# Reading the interface of a minibinder against Lmo0815

Target, the Lmo0815 protein: MKDILRDIGVIARALDSISNIEFKELNLAKGQFIYLVRICENQGIIQEKLVDILKIDRTTASRAIKNLEKNGLIIKKQNKNNKKNKLLFPTEKGQQLYPLIIRENEYSNAVALKGFTEAEINMLTDALKKVKENIADDWLYVKKGNKRSY

Starting design, an 86-residue minibinder: DKLARSFVKSLPEKERKLLKKYVDNYIRVAENPSSSSKQKTAAGAKILEVVRFGGGRKLTRRLVDVWLKDKKKFYKEVQKLKKALQ

All structures and effects on binding came from prediction, so they are presumably reasonable estimates, but none was measured.

The site was mostly helical, with target E22, F23, E25 and L26 on one stretch and K93, Q96, L97 and R103 on another. From binder helix 3, R52 met the first stretch, while T41, A45, E49 and F53 met the second. From helix 4, T60, R61 and V64 met the first, and W67 and L68 the second. Every swap below was in the binder.

## 1. R57->K, V64->L, L68->N

From what the model said, these swaps likely diminished binding greatly relative to the start. In helix 4, R57 had grazed target E25, V64 had rested on target L26, and L68 had held target K93 through packing and a backbone hydrogen bond. The mutant could not be placed reliably, leaving the cause unclear. The start remained the running best.

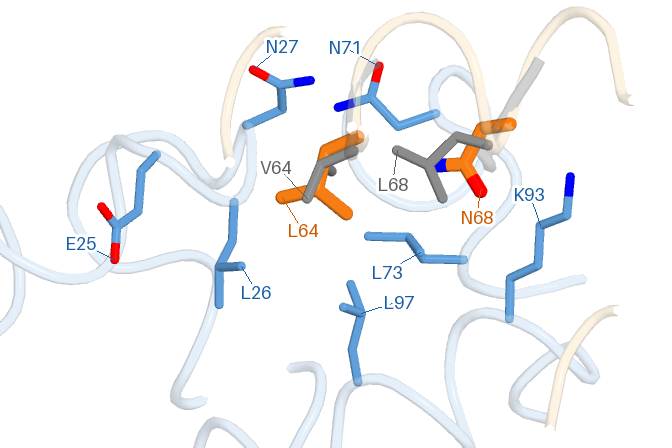
L68->N and V64->L are overlaid on the earlier pose near target L26, N27 and K93, with old side chains gray, new ones orange and target residues blue. Here and below, any dashes link polar atoms that lie close in one sampled model; some don't hold up in repeat predictions, and the text doesn't count them.

## 2. R52->F, V66->A

With R52->F and V66->A, predicted binding improved on the running best. In helix 3, R52 had touched target F23 and L26, hydrogen-bonded to the E22 backbone and formed a salt bridge with E25. F52 gave up those polar bonds and lay against target E22, F23 and L26, a partly nonpolar patch that plausibly suited a ring. Binder F53 gained target L100, while T41 lost target Q96. Position 66 made no lasting contact, though its contribution was not isolated. Both swaps were carried forward.

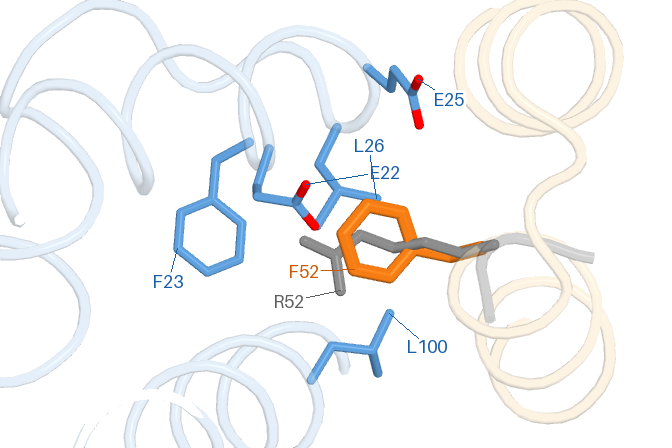
R52->F is shown beside target E22, F23, E25 and L26.

## 3. F53->L, T60->A

This mutant was predicted to be a far worse binder than the running best. F53 had leaned on target L100 and R103, and T60 on target E25. Both replacements were smaller and may have removed useful packing, but no dependable pose emerged to confirm it.

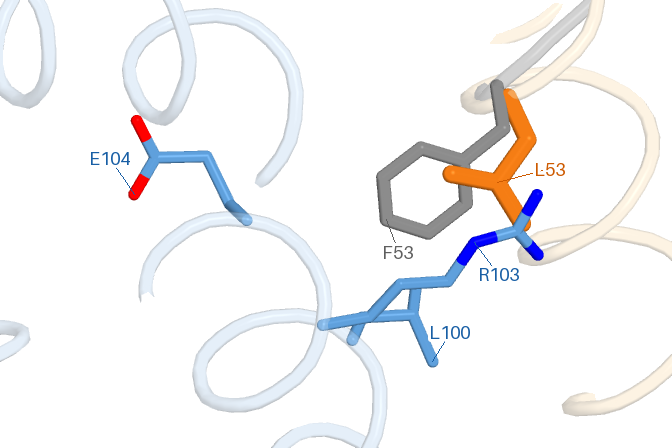
F53->L is overlaid on the earlier pose near target L100, R103 and E104.

## 4. L48->F, F53->D, L68->W

These changes hurt predicted binding badly. L48 had only brushed target L100, whereas F53 had covered target L100 and R103, and L68 had held target K93. The new arrangement was uncertain. A carboxylate beside a nonpolar leucine could have been costly, as could the added bulk at 48 and 68.

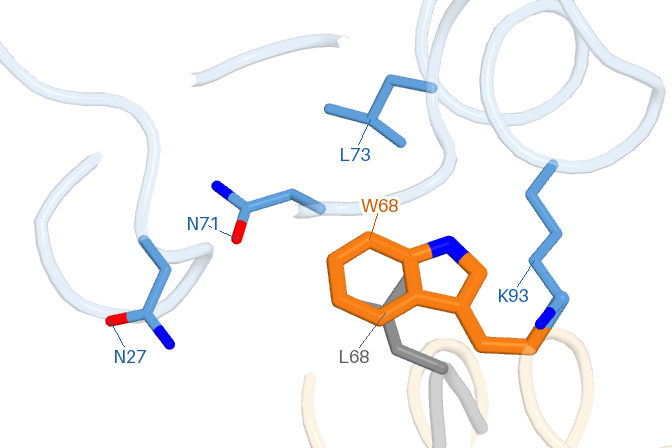
L68->W is shown with target N27, N71, L73 and K93.

## 5. T41->Q, F52->Y, W67->E

Modelled with the target, this mutant seemed a much weaker binder. T41 had touched target E92 and K93, F52 the patch around target F23, and W67 target K93, Q96 and L97. Trading a broad indole for a charged group was the most drastic change, but without a trustworthy pose no swap could be singled out.

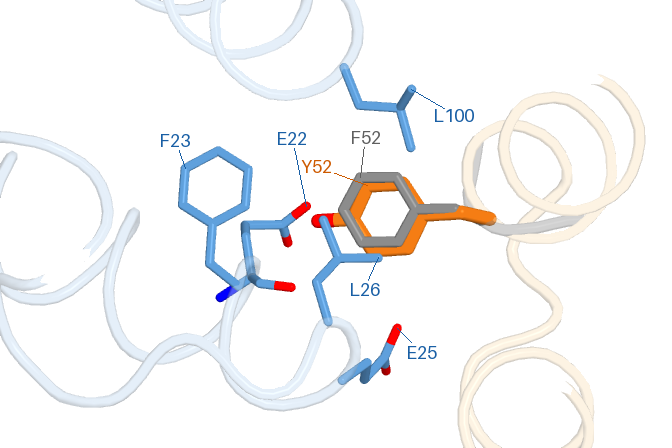
F52->Y is overlaid on the earlier pose near target E22, F23 and L26.

## 6. S6->E, Q39->A, K71->D

According to the model, these swaps likely enhanced binding greatly. The positions lay in helices 1, 3 and 5, respectively, and none touched the target consistently before or after. Binder F52 gained packing against target E25, but the contacts hardly explained so large a change. A more negative net charge or alanine's preference for helices might have contributed. All three swaps entered the running best.

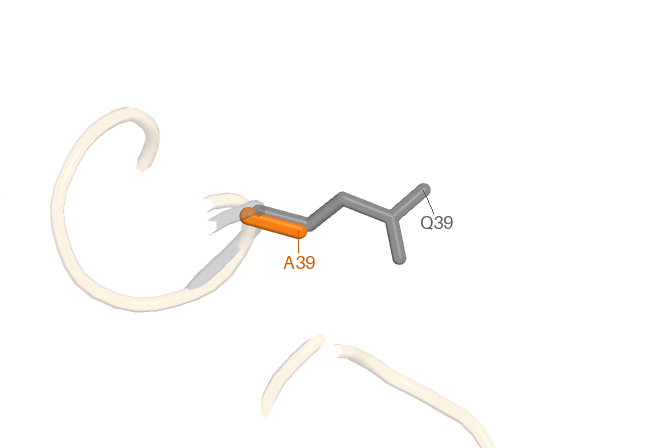
Q39->A is shown with no target residue near enough to draw.

## 7. R57->Y, W67->V

Relative to the running best, predicted binding deteriorated sharply with these swaps. Y57 rested on target E25 as R57 had. V67 kept target K93 and Q96 but lost L97 and the backbone hydrogen bond to K93. The binder also shifted, with K38 and T41 leaving target E92 and K93, respectively, as other helix 3 contacts formed. Valine was perhaps too short to replace the indole.

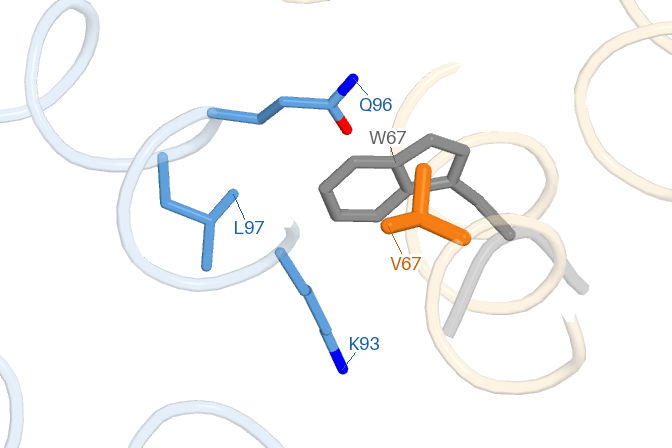
W67->V is shown beside target K93, Q96 and L97.

## 8. F53->S, R57->A

Against this target, the mutant was computed to bind far worse than the running best. S53 hydrogen-bonded to target R103, replacing the ring's packing on both L100 and R103. A57 still touched target E25, and binder F52 exchanged target E22 for L100. The new hydrogen bond probably did not repay the lost nonpolar surface.

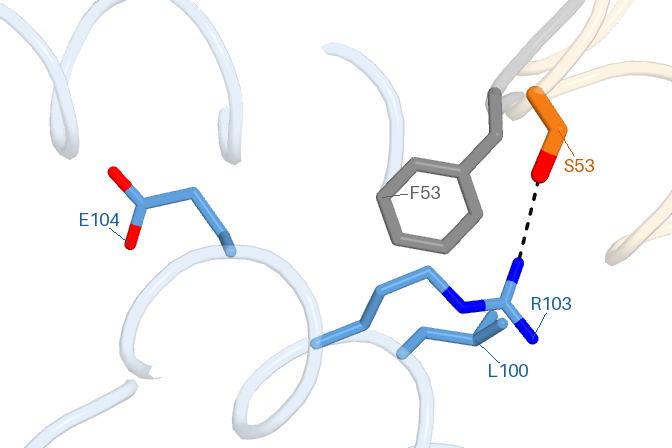
F53->S is shown beside target L100, R103 and E104.

## 9. F52->Y, R57->E, D65->F

This combination severely hurt modelled binding, and no reliable complex was found. F52 had lain against target E22, F23, E25 and L26, R57 had touched target E25, and D65 in helix 4 had hydrogen-bonded to target loop residue N27. An added hydroxyl, repulsion from target E25 and loss of that bond were all possible causes.

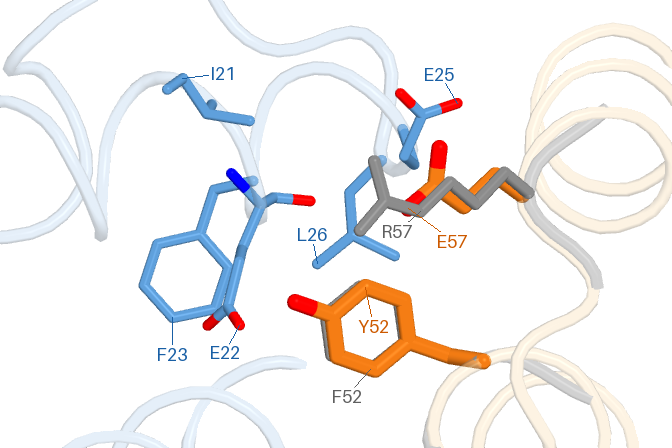
F52->Y and R57->E are overlaid on the earlier pose near target E22, F23, E25 and L26.

## 10. F53->D, V64->T, L68->Y

In the modelled complex, this mutant appeared to bind much more weakly. D53 formed a salt bridge with target R103 but abandoned L100. T64 kept target L26, while Y68 kept the backbone bond to target K93, added a hydrogen bond to the L26 backbone and reached N71, L73 and L97. Binder F52 lost target E25. The new contacts did not make a better design, possibly because the ring at 53 mattered more.

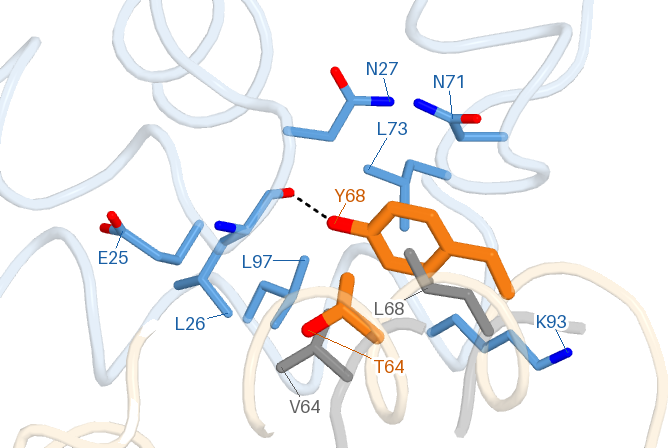
L68->Y and V64->T are shown with target L26, N71, L73, K93 and L97.

## 11. W67->E, K69->W

The model indicated that these swaps likely diminished binding greatly. E67 retained its hold on target K93 but lost Q96 and L97. K69 had skimmed target K93, and W69 found no lasting partner. Binder L68 also lost its backbone bond to target K93. Gains elsewhere, including a salt bridge from R57 to target E22, apparently could not make up for these losses.

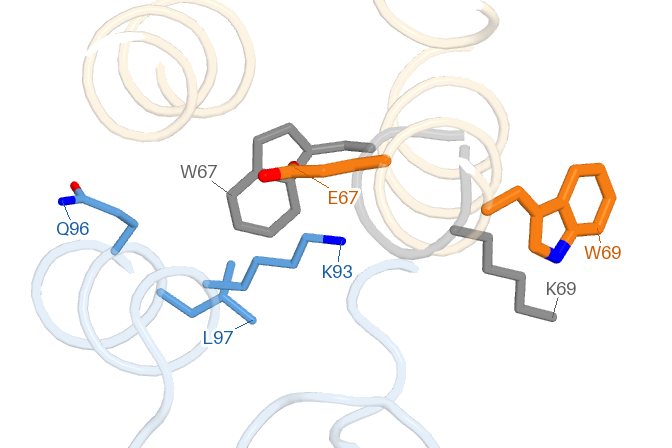
W67->E and K69->W are shown with target K93, Q96 and L97.

## 12. F53->T, L68->R

For this pair, expected binding fell far below that of the running best, and the pose was unresolved. Threonine offered less surface than F53 had laid on target L100 and R103. Arginine put a positive charge where L68 had met target K93, itself positive. Either could have contributed.

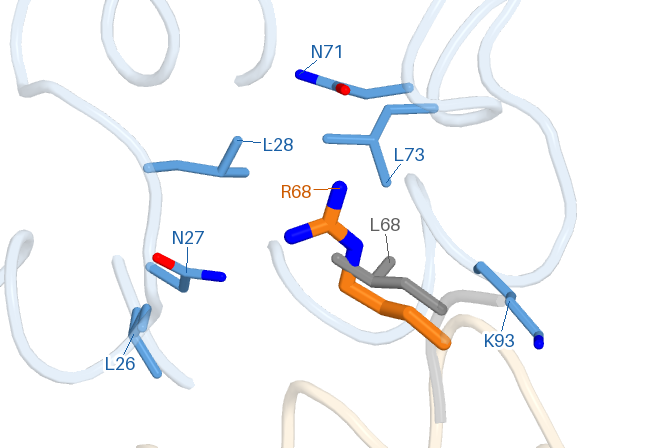
L68->R is shown with target L26, N27, N71, L73 and K93.

## 13. F52->K, V64->L

This mutant was a worse predicted binder than the running best. Much like the original arginine, K52 hydrogen-bonded to the target E22 backbone, touched F23 and paired with E25, but it lacked the ring's contact with L26. L64 stayed on target L26, while binder R57 lost target E25. Nonpolar packing at 52 again seemed preferable to charge pairing, perhaps because charged groups pay to shed water.

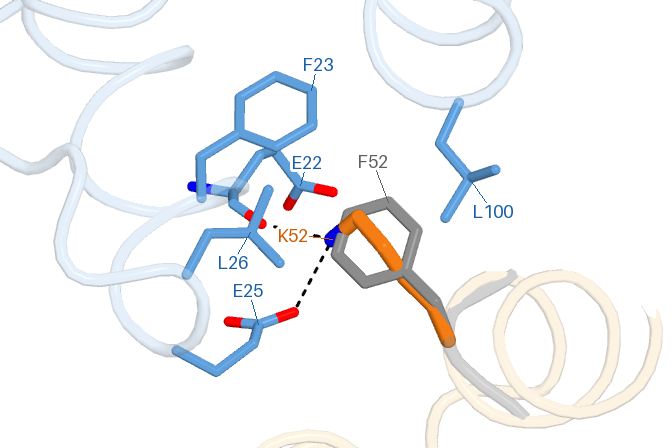
F52->K is shown beside target E22, F23, E25 and L26.

## 14. F52->Y, T60->A

The F52->Y and T60->A changes hurt computed binding greatly. Y52 kept target E25 and L26 and hydrogen-bonded to the E22 backbone, but no longer lay against E22 or F23. A60 scarcely reached target E25, where T60 had rested. The hydroxyl may have drawn the ring out of position, although the smaller residue at 60 could have shared the cost.

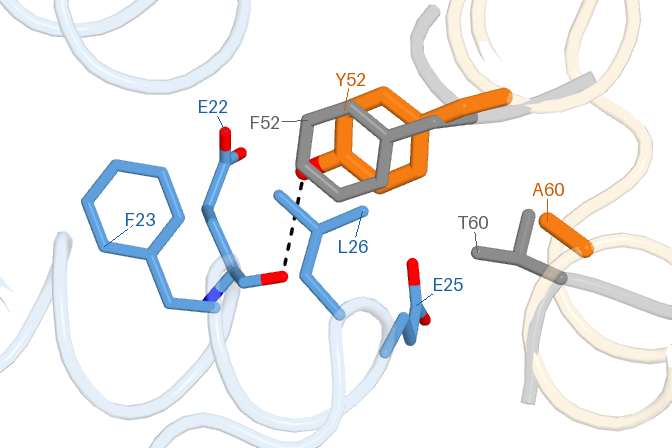
F52->Y and T60->A are shown with target E22, F23, E25 and L26.

## 15. K38->I, F53->D

Modelled in complex, this mutant was seemingly a far weaker binder. In helix 3, I38 preserved the contact with target E92 and added a backbone hydrogen bond to it. D53 again exchanged packing on target L100 and R103 for a salt bridge to R103, and binder F52 lost target F23. This suggested that target R103 served better as a surface for a ring than as a charge partner for position 53.

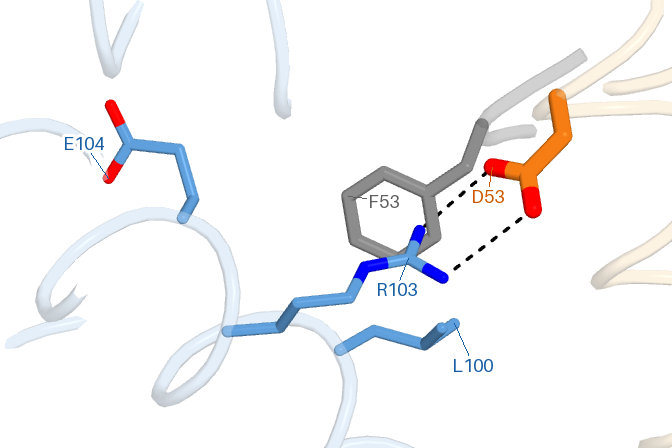
F53->D is shown beside target L100, R103 and E104.

## 16. T41->A, A66->L, W67->F

Going by the model, these swaps likely diminished binding. A41 kept target K93 but lost E92, and L66 stayed clear of the interface. F67 held target K93 without reaching Q96 or L97, suggesting that even a smaller aromatic ring fell short. Among other adjustments, binder D71 gained a salt bridge to target K93, while L68 lost its backbone bond there.

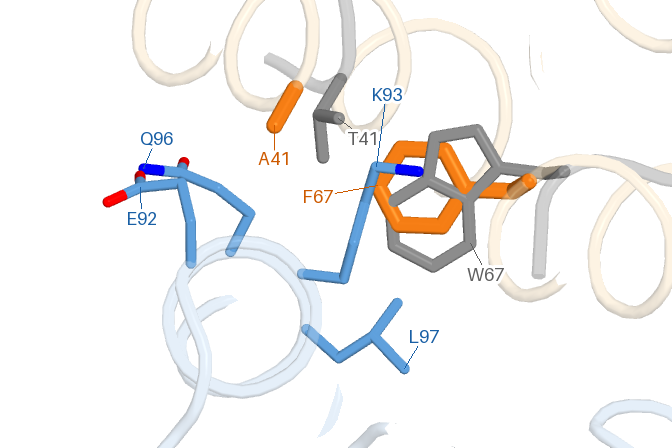
W67->F and T41->A are shown with target E92, K93, Q96 and L97.

## 17. L48->A, L68->K

With these swaps, predicted binding deteriorated steeply from the running best. L48 had made only glancing contact with target L100, while L68 had held target K93. Lysine might have repelled that residue, and alanine might have loosened the binder's own packing, but the complex was too uncertain to tell.

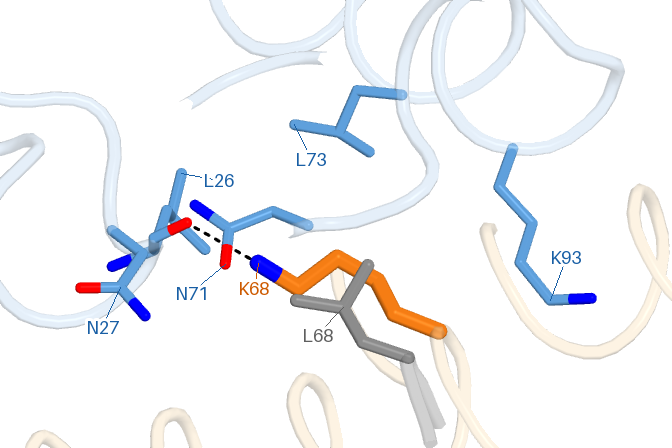
L68->K is shown with target L26, N27, N71, L73 and K93.

## 18. K38->R, R57->T, K58->R

This mutant was predicted to be about as good a binder as the running best. R38 stayed on target E92 and added a salt bridge, T57 stayed on target E25 and added a hydrogen bond, and position 58 still had no regular partner. The new polar bonds may have gained little over bonds to water. The swaps were not kept.

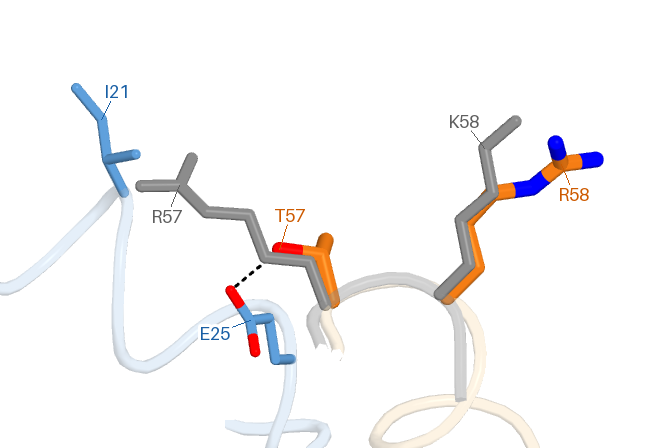
R57->T and K58->R are shown with target I21 and E25.

## The overall best design

Mutant 6 was the overall best, with a confidently modelled interface and far better predicted binding than the start. It carried S6->E, Q39->A, R52->F, V66->A and K71->D.

Final sequence: DKLAREFVKSLPEKERKLLKKYVDNYIRVAENPSSSSKAKTAAGAKILEVVFFGGGRKLTRRLVDAWLKDDKKFYKEVQKLKKALQ

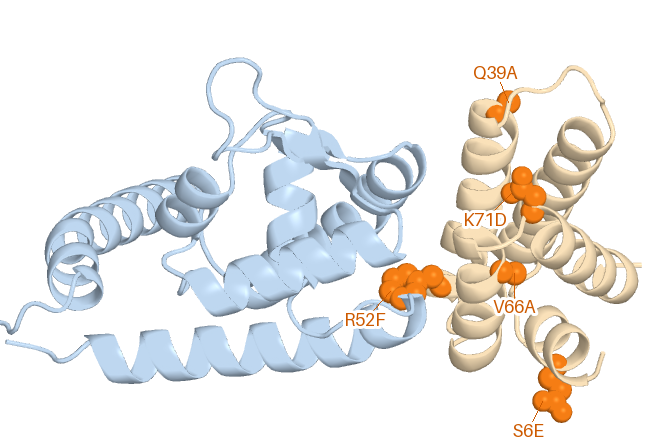
The final complex is shown with the target pale blue, the binder pale orange and side chains that differ from the start as orange spheres.

## What this target wanted

The predictions favored large nonpolar side chains on binder helices 3 and 4: phenylalanine at 52 against target E22, F23, E25 and L26; phenylalanine at 53 against target L100 and R103; tryptophan at 67 across target K93, Q96 and L97; and leucine at 68 beside target K93. Supporting them were backbone hydrogen bonds from 67 and 68 to target K93, V64 on target L26, T60 on target E25, a salt bridge from E49 to target R103, and a hydrogen bond from D65 to target N27. Outside the direct contacts, E6, A39 and D71 were favored as a group.

The predictions disfavored mutants with a charge or hydroxyl at 52, a smaller side chain at 53 or 67, or a polar or bulky aromatic residue at 68, even when new hydrogen bonds or salt bridges appeared. Positions 38, 57 and 58 tolerated one set of polar replacements. Because every mutant combined swaps, these preferences remained inferences from recurring patterns.